# Nanobody design against an Erysipelotrichales transposase

The target is a transposase from Erysipelotrichales, possibly a single domain of it.

Target sequence: QNKTCHRQAVSDTMADKAIEYSKTIYSGCDKDDIEVLILQRFIKKLNEDMAEAERTIGEIIKLAQELPDFNIIKSIPGIGDNLAARIIAELGDMTRFKKKNELVAFAGLDPRISESGQNDGDHMHITKKGNKRLRCLLYLAVTCSIRLKRDDNSIKDFYIKKKQQSNPMCSKAAKTACASKLVRIIYSMCKTGELYQYNK

Starting nanobody, numbered sequentially like the target: EVQLQASGGGLVQAGGSLRLSCAASRSLLLFKIMGWYRQAPGKQRELVASITSFDDLKYPDSVKGRFAISRDNAENTVYLQMNSLKPEDTAVYYCNTRMDNALQFWGQGTQVTVSS

Modelled complex:
């Protein structure tokens, strides 16, 4: 389905701002003509930016398809060409992470450790240090994965578990916990070279 | 496509050493597992040594302590150092690389013959 609807809404907001801005700058011209001209230029620039973004994503996907982990990461339910390529671009060389928890920390998804050793297990707190872009991509991947109508999806199983435990997590916290699980799955699969396999 | 060129085999006396080389036509960074296998006449091909992209090593007991696998990413070459060779090590040795559990490549063999 076409994702340009969200870009269209953003472009309308920017067009409104451009019209308001033109009223303050072009005092020597017909205001109606200037407003139309400014709007037309804004729409043209927005279309050009959207086309460049699409081309750039396509180039990234072409390059990522040559990388060894592309098919591995893409095999995870909820991750297609676009997400796999963007995740790989943020991960870089996976072998620099000697332990699973190093990658989790790189994504800023390691749990906080409370003083006195008390850890509130119902409340998933992350450090939020680390690669913000990767964290956002993992969250998006979780969102896509949860919405799939498949039974063989351990991320969805984990999400449901967090929503149904005695002290249920809110959706955002549950998805963040799923993102932490997802990045651990990615590390294990990339380390062994195994494609996704459903295990409860 | 990946092409693997194995070399370094030959005839050697028991107790001797050989170093096998496997040159890849592509970067070794593309592979998750690189390894050496051997096959004696009438026997099944068996793993001799493997090294992962994370440098995890695996050897069967029959060669552990005597054989060492290594790699040189700059030269796109995987090596097998074979020491304390025994007549039982006589076989054709094959290098193998694997990108994932569904995609692997084999080199042609190189003969290793260990005389008593």
């Amino acid at each position: 389905q076409n994702k340009t609807c969200h870009r269209q809404a953003v472009s309308d907001t920017m067009a409104d701002k451009a019209i308001e801005y033109s009223k303050t700058i072009y005092s020597g011209c017909d205001k109606d003509d200037i407003e139309v001209l400014i709007l037309q230029r804004f729409i043209k620039k927005l279309n050009e930016d959207m086309a460049e973004a699409e081309r750039t994503i396509g180039e990234i996907i072409k390059l990522a398809q040559e990388l060894p982990d592309f098919n591995i990461i893409k095999s995870i339910p909820g991750i297609g060409d676009n997400l796999a390529a963007r995740i790989i671009a943020e991960l870089g060389d996976m072998t620099r992470f000697k332990k699973k928890n190093e990658l989790v920390a790189f994504a800023g998804l390691d749990p906080r450790i409370s003083e006195s050793g008390q850890n509130d297990g119902d409340h998933m707190h992350i450090t939020k240090k680390g690669n913000k872009r990767l964290r956002c991509l993992l969250y998006l991947a979780v969102t896509c994965s949860i919405r799939l109508k498949r039974d063989d999806n351990s991320i969805k199983d984990f999400y449901i578990k967090k929503k149904q435990q005695s002290n249920p997590m809110c959706s955002k916290a549950a998805k963040t916990a799923c993102a932490s699980k997802l990045v651990r799955i990615i590390y294990s699969m990339c380390k062994t070279g195994e494609l996704y396999q459903y295990n409860k | 496509e990946v092409q693997l060129q194995a070399s370094g085999g030959g005839l050697v006396q028991a107790g001797g050493s050989l170093r096998l080389s496997c040159a890849a036509s592509r970067s070794l960074l593309l592979f998750k597992i690189m390894g050496w296998y051997r096959q004696a006449p009438g026997k099944q091909r068996e793993l001799v040594a493997s090294i992962t992209s994370f440098d995890d090593l695996k050897y069967p007991d029959s060669v552990k302590g005597r054989f060492a696998i290594s790699r040189d990413n700059a030269e796109n070459t995987v090596y097998l150092q074979m020491n304390s060779l025994k007549p039982e090590d006589t076989a054709v040795y094959y290098c193998n690389t694997r990108m994932d559990n569904a995609l692997q490549f084999w080199g042609q063999g190189t003969q290793v013959t260990v005389s008593s």

All structures and effects on binding described here come from computation, not measurement.

## The binder loops facing D69, T95 and K191

The first trial combines L30I and K32E in the nanobody's CDR1 and is predicted to be very harmful. In the starting design, L30 only grazes the target's E66 and P68. K32 does much more: it forms a salt bridge with the target's D69, donates a hydrogen bond to the backbone of C190, and lies against I72, C190 and G193. The variant has no reliable modelled pose. A glutamate facing D69 would turn attraction into repulsion, though this trial cannot separate the two mutations.

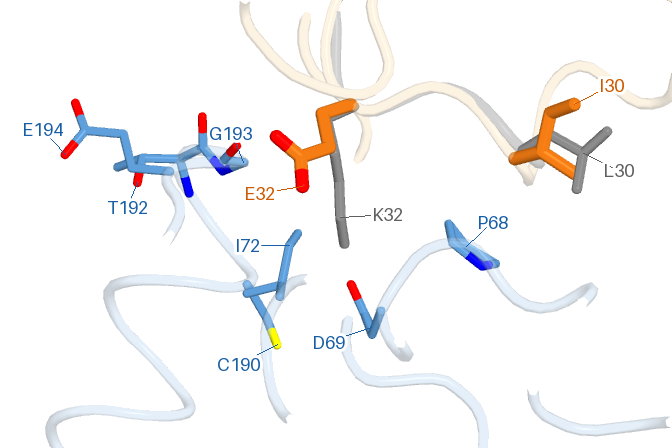
K32E and L30I are overlaid on the earlier pose near target P68, D69 and C190, with old side chains gray, new ones orange and target residues blue. Only one of the repeated predictions is pictured each time, with dashes for its possible hydrogen bonds; the discussion ignores those that don't recur across predictions.

K32N together with D100L, in CDR3, is computed to be highly unfavorable. The binder's D100 originally rests against the target's I72, a hydrophobic neighbor that might suit leucine. Asparagine at 32, however, lacks both the charge and the length of lysine. The model finds no dependable placement for this variant, so what leucine contributes is unknown.

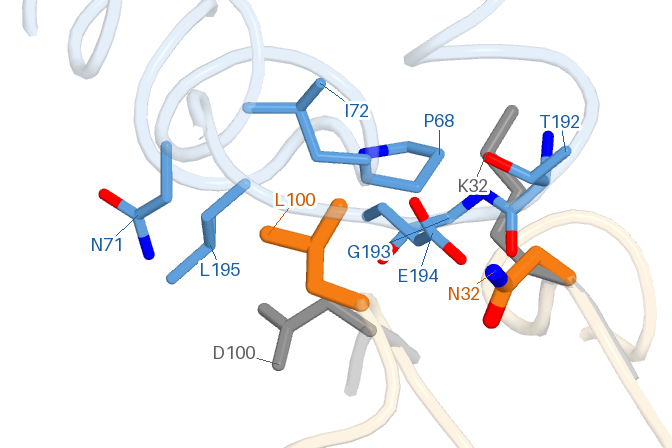
D100L and K32N are overlaid on the earlier pose beside target P68, I72 and L195.

The third trial moves to CDR2 with S53P and D56T, a pair predicted to destabilize the complex severely. S53 makes only glancing contact with the target's T95, as does D56 with K191, yet the variant's pose is uncertain. Proline may distort the loop next to the binder's F54, and threonine removes a negative charge near a target lysine. Either could matter.

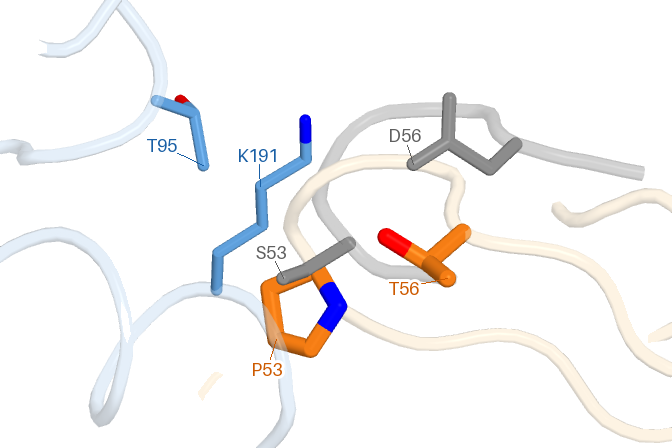
D56T and S53P are shown with target T95 and K191.

Pairing K32T with N101R is predicted to be strongly harmful. N101, in CDR3, lies against the target's E194 and shares a backbone-to-backbone hydrogen bond with G193. An arginine could in principle pair with E194, but threonine at 32 cannot replace the salt bridge to D69. With no trustworthy pose, neither effect can be examined.

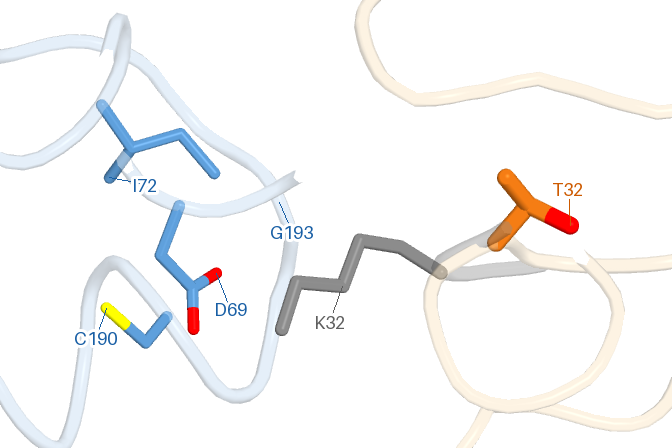
K32T is overlaid on the earlier pose among target D69, I72, C190 and G193.

On its own, D56R is computed to be unfavorable, although less so than the preceding mutations. The light contact between aspartate and the target's K191 gives way to a complex that cannot be placed with confidence. Putting a positive side chain near that lysine is a plausible cause.

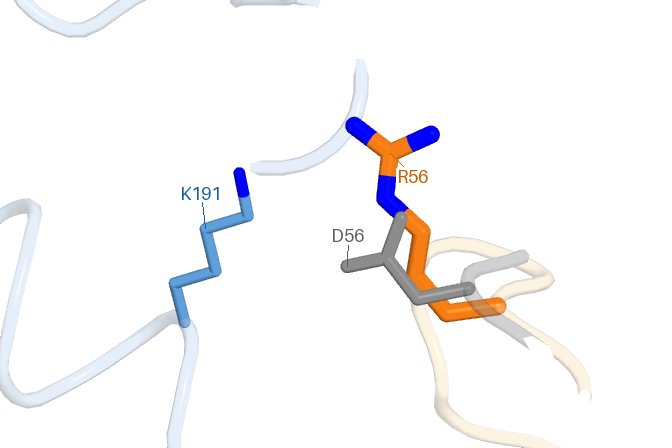
D56R is shown beside target K191.

K32G is predicted to destabilize the complex greatly, again leaving no reliable pose. Glycine offers nothing to pair with the target's D69, bond to the C190 backbone or cover I72. Because this is a single mutation, the loss belongs to position 32, although added loop flexibility could contribute alongside the missing contacts.

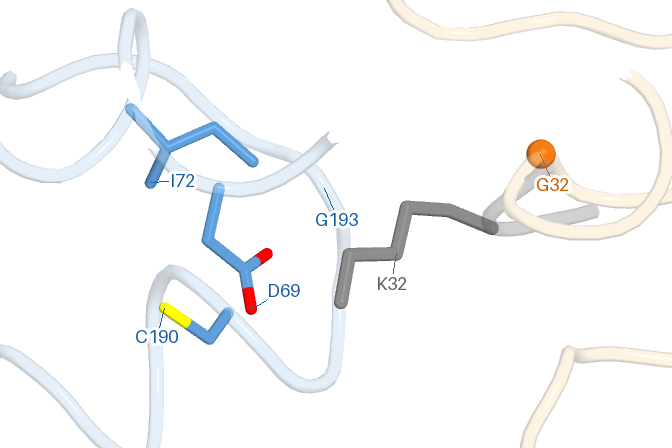
K32G is overlaid on the earlier pose near target D69, I72, C190 and G193.

The seventh trial, S53L, is computed to be very unfavorable. Serine scarcely reaches the target's T95, and the leucine variant has no well-defined binding mode. The loss of so faint a contact explains little. More likely, the small serine suits the shape of CDR2 or the limited room around it.

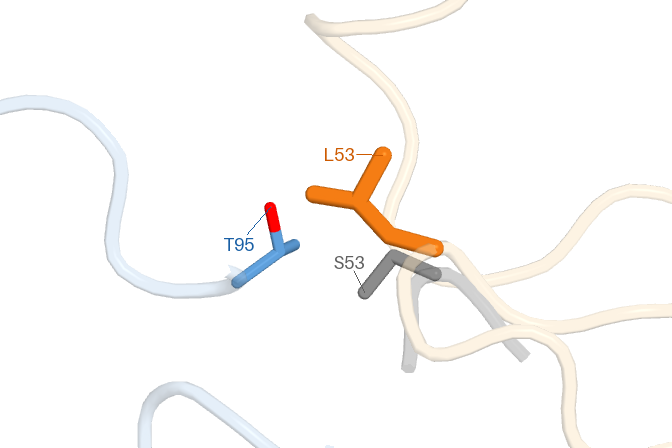
S53L is shown next to target T95.

K32N, now taken alone, is predicted to be highly harmful and yields no convincing pose. Asparagine can donate hydrogen bonds, but polarity is apparently not enough: the site between the target's D69 and C190 seems to need a long, positively charged side chain. This mutation would suffice to account for the second trial, which therefore says little about D100L.

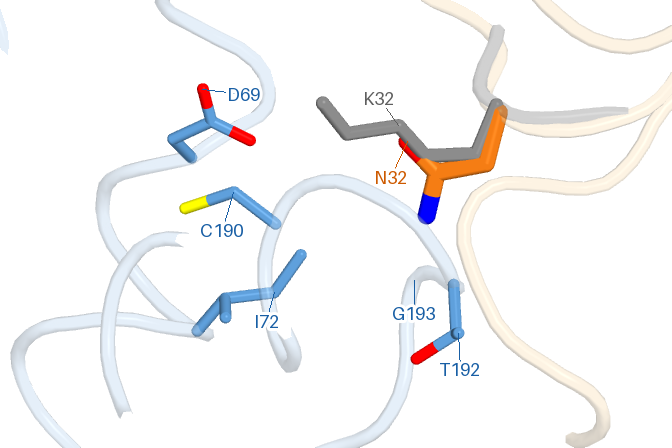
K32N is overlaid on the earlier pose near target D69, C190 and G193.

## The surface around Q65 to P68

L30I by itself is predicted to be harmless, with no clear gain either. Leucine brushes the target's E66 and P68, whereas isoleucine brushes only P68. This even exchange between similar side chains points to K32E as the source of the loss in the first trial. The starting sequence remains the working design.

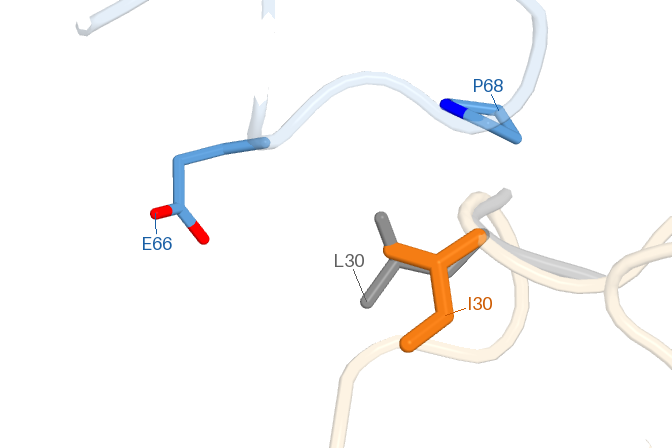
L30I is shown with target E66 and P68.

In CDR3, M99R is predicted to stabilize the complex. Methionine has only a marginal contact with the target's I72, while arginine forms hydrogen bonds to the backbone of Q65, E66 and L67. The binder's K32 also gains packing against P68. These target residues lie where a helix gives way to a loop, a setting that often leaves backbone carbonyls exposed. Arginine can donate to several such groups at once, which probably explains the gain. M99R enters the working design.

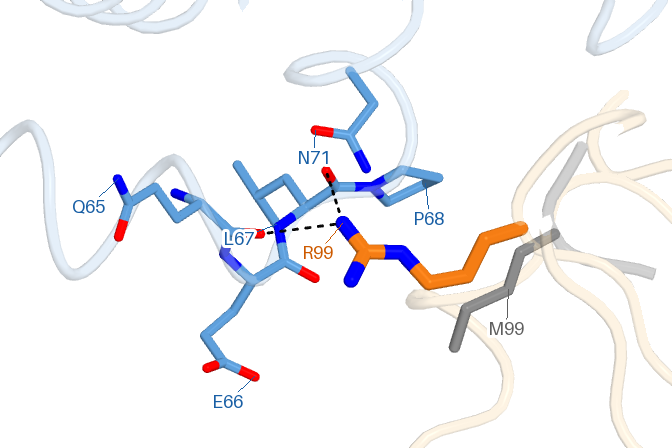
M99R is shown with target Q65, E66, L67 and P68.

## CDR2 against M94, T95, Y187 and K191

Introduced into this working design, F54I is computed to be strongly unfavorable. The phenylalanine ring nestles against the target's M94, T95, Y187 and K191, bridging two helical segments. With isoleucine, the model no longer settles on a pose. Both residues are hydrophobic, so the patch appears to need the size or flat shape of the ring as well.

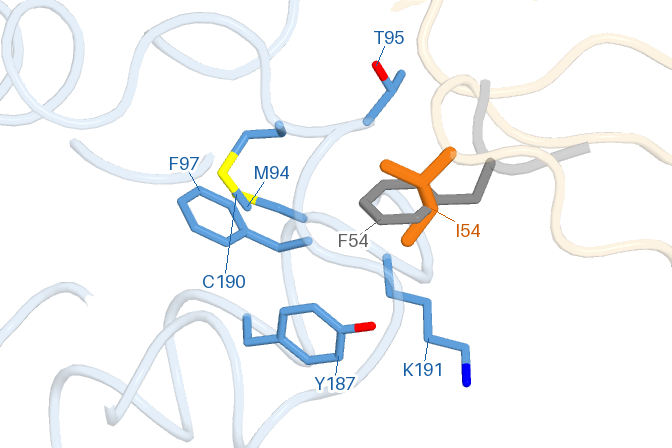
F54I is shown among target M94, T95, Y187 and K191.

The twelfth trial, S53I, is predicted to be harmful. Isoleucine packs against the target's T95, which serine only skims, but the binder's D56 loses the salt bridge it makes with K191 in the working design. Extra bulk at 53 may displace the loop, gaining one contact at the expense of a more useful one. That reading also fits the leucine variant and is compatible with the pair containing proline. Serine stays.

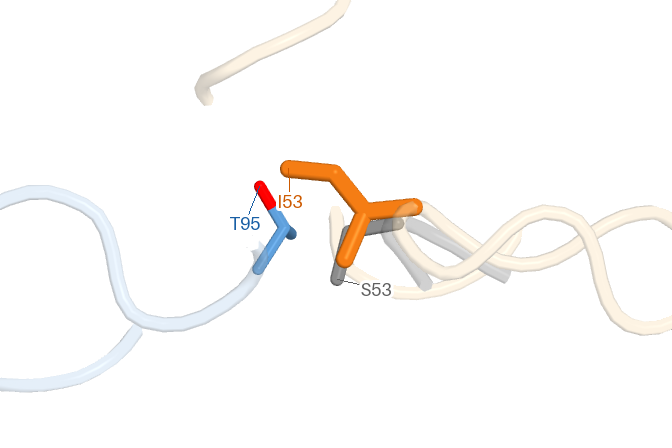
S53I is shown beside target T95.

## The flanks of the site at E66 and G193 to L195

L30I combined with N101L is predicted to destabilize the complex. Isoleucine at 30 keeps the same faint contacts with the target's E66 and P68. In the working design, N101 hydrogen-bonds to E194 and to the backbone of L195, in addition to its main-chain bond with G193. Leucine retains that main-chain bond and lies against G193 and E194, but gives up the other two bonds. The binder's R99 also loses its bond to the L67 backbone. Since L30I was neutral in the starting design, N101L is the likelier cause, suggesting that this target loop prefers a polar partner.

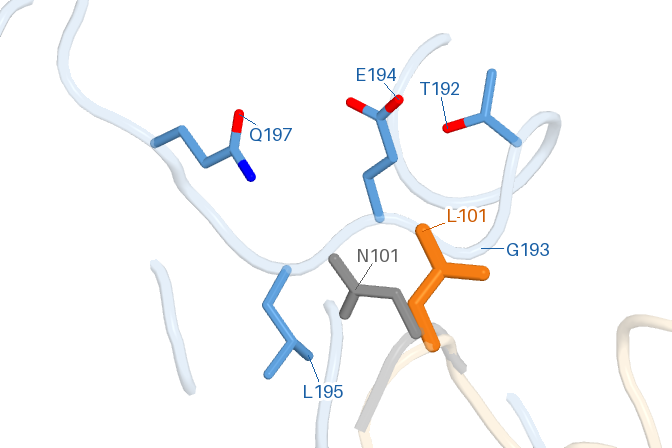
N101L is shown against target G193, E194 and L195.

L30F is computed to be highly favorable. Like leucine, phenylalanine makes only slight contact with the target's E66 and P68, and the binder's K32 actually loses its packing against I72. The contacts do not explain so large a gain. The ring might help organize CDR1 in a way that leucine and isoleucine do not, but this is conjecture. L30F joins M99R in the working design.

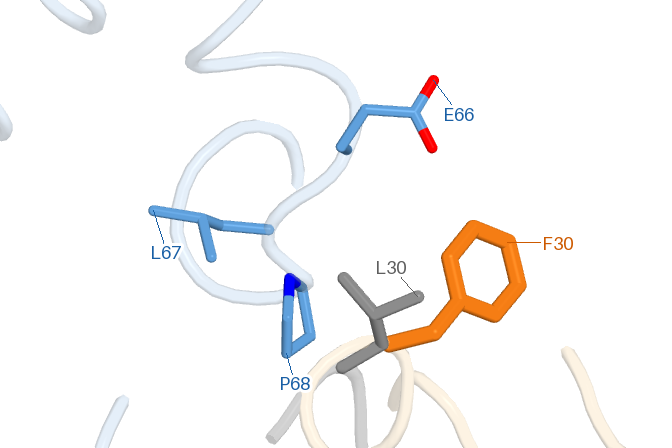
L30F is shown with target E66, L67 and P68.

The CDR3 pair D100N and L103S is predicted to be helpful. Asparagine at 100 packs against the target's I72 and L195, just as aspartate does in the working design, and neither residue at 103 has a persistent target contact. Elsewhere, the binder's F30 now rests against E66. Removing a charge beside two hydrophobic residues may make position 100 easier to bury, while serine at 103 could alter how the loop sits. Neither mutation is tested alone, so the gain belongs to the pair, and both are kept.

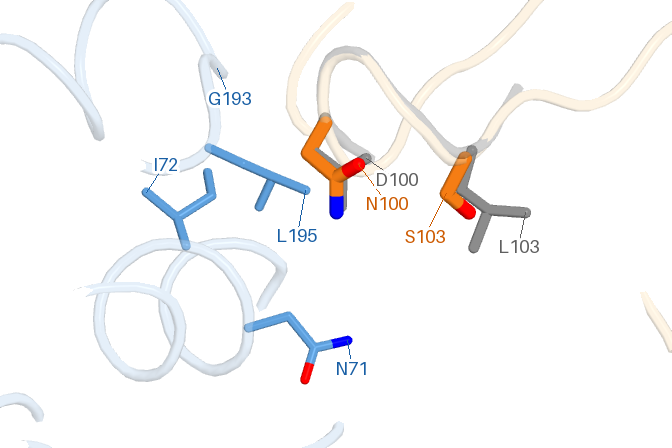
D100N and L103S are shown with target N71, I72, G193 and L195.

## The assembled interface

The best design carries L30F, M99R, D100N and L103S. It is predicted to bind far better than the starting nanobody, and its interface is modelled with confidence.

Final sequence: EVQLQASGGGLVQAGGSLRLSCAASRSLLFFKIMGWYRQAPGKQRELVASITSFDDLKYPDSVKGRFAISRDNAENTVYLQMNSLKPEDTAVYYCNTRRNNASQFWGQGTQVTVSS

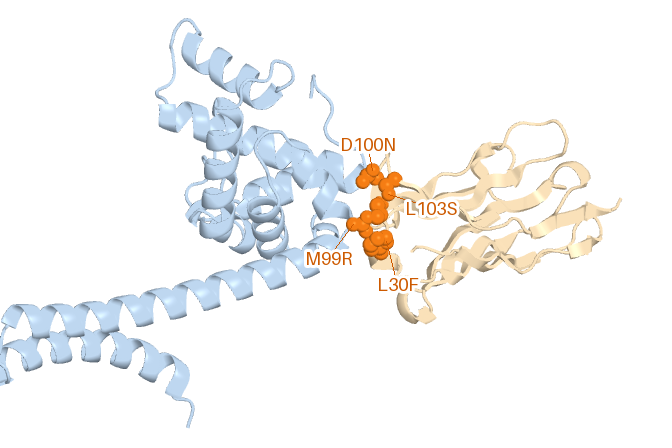
The whole final complex is shown with the target pale blue, the binder pale orange and the side chains that differ from the start as orange spheres.

The predictions favor a binder built on two anchors. Lysine at 32 pairs with the target's D69 and bonds to the C190 backbone, while phenylalanine at 54 covers M94, T95, Y187 and K191. Beside that ring, they favor a small serine at 53 and an aspartate at 56 to meet the target's K191.

Around these anchors, the modelled interface relies heavily on hydrogen bonds to the target's backbone. Arginine at 99 engages Q65 to L67, and asparagine at 101 engages the G193 to L195 loop. Phenylalanine is preferred at 30, resting on the target's E66, which also forms a salt bridge with the binder's unmutated R26. Asparagine at 100, against I72 and L195, is supported only in combination with serine at 103.

The predictions argue against shortening or reversing the charge of the side chain at 32, replacing the ring at 54 with a smaller aliphatic group, adding bulk at 53, placing a positive charge at 56 and, less certainly, exchanging the polar side chain at 101 for a hydrophobic one.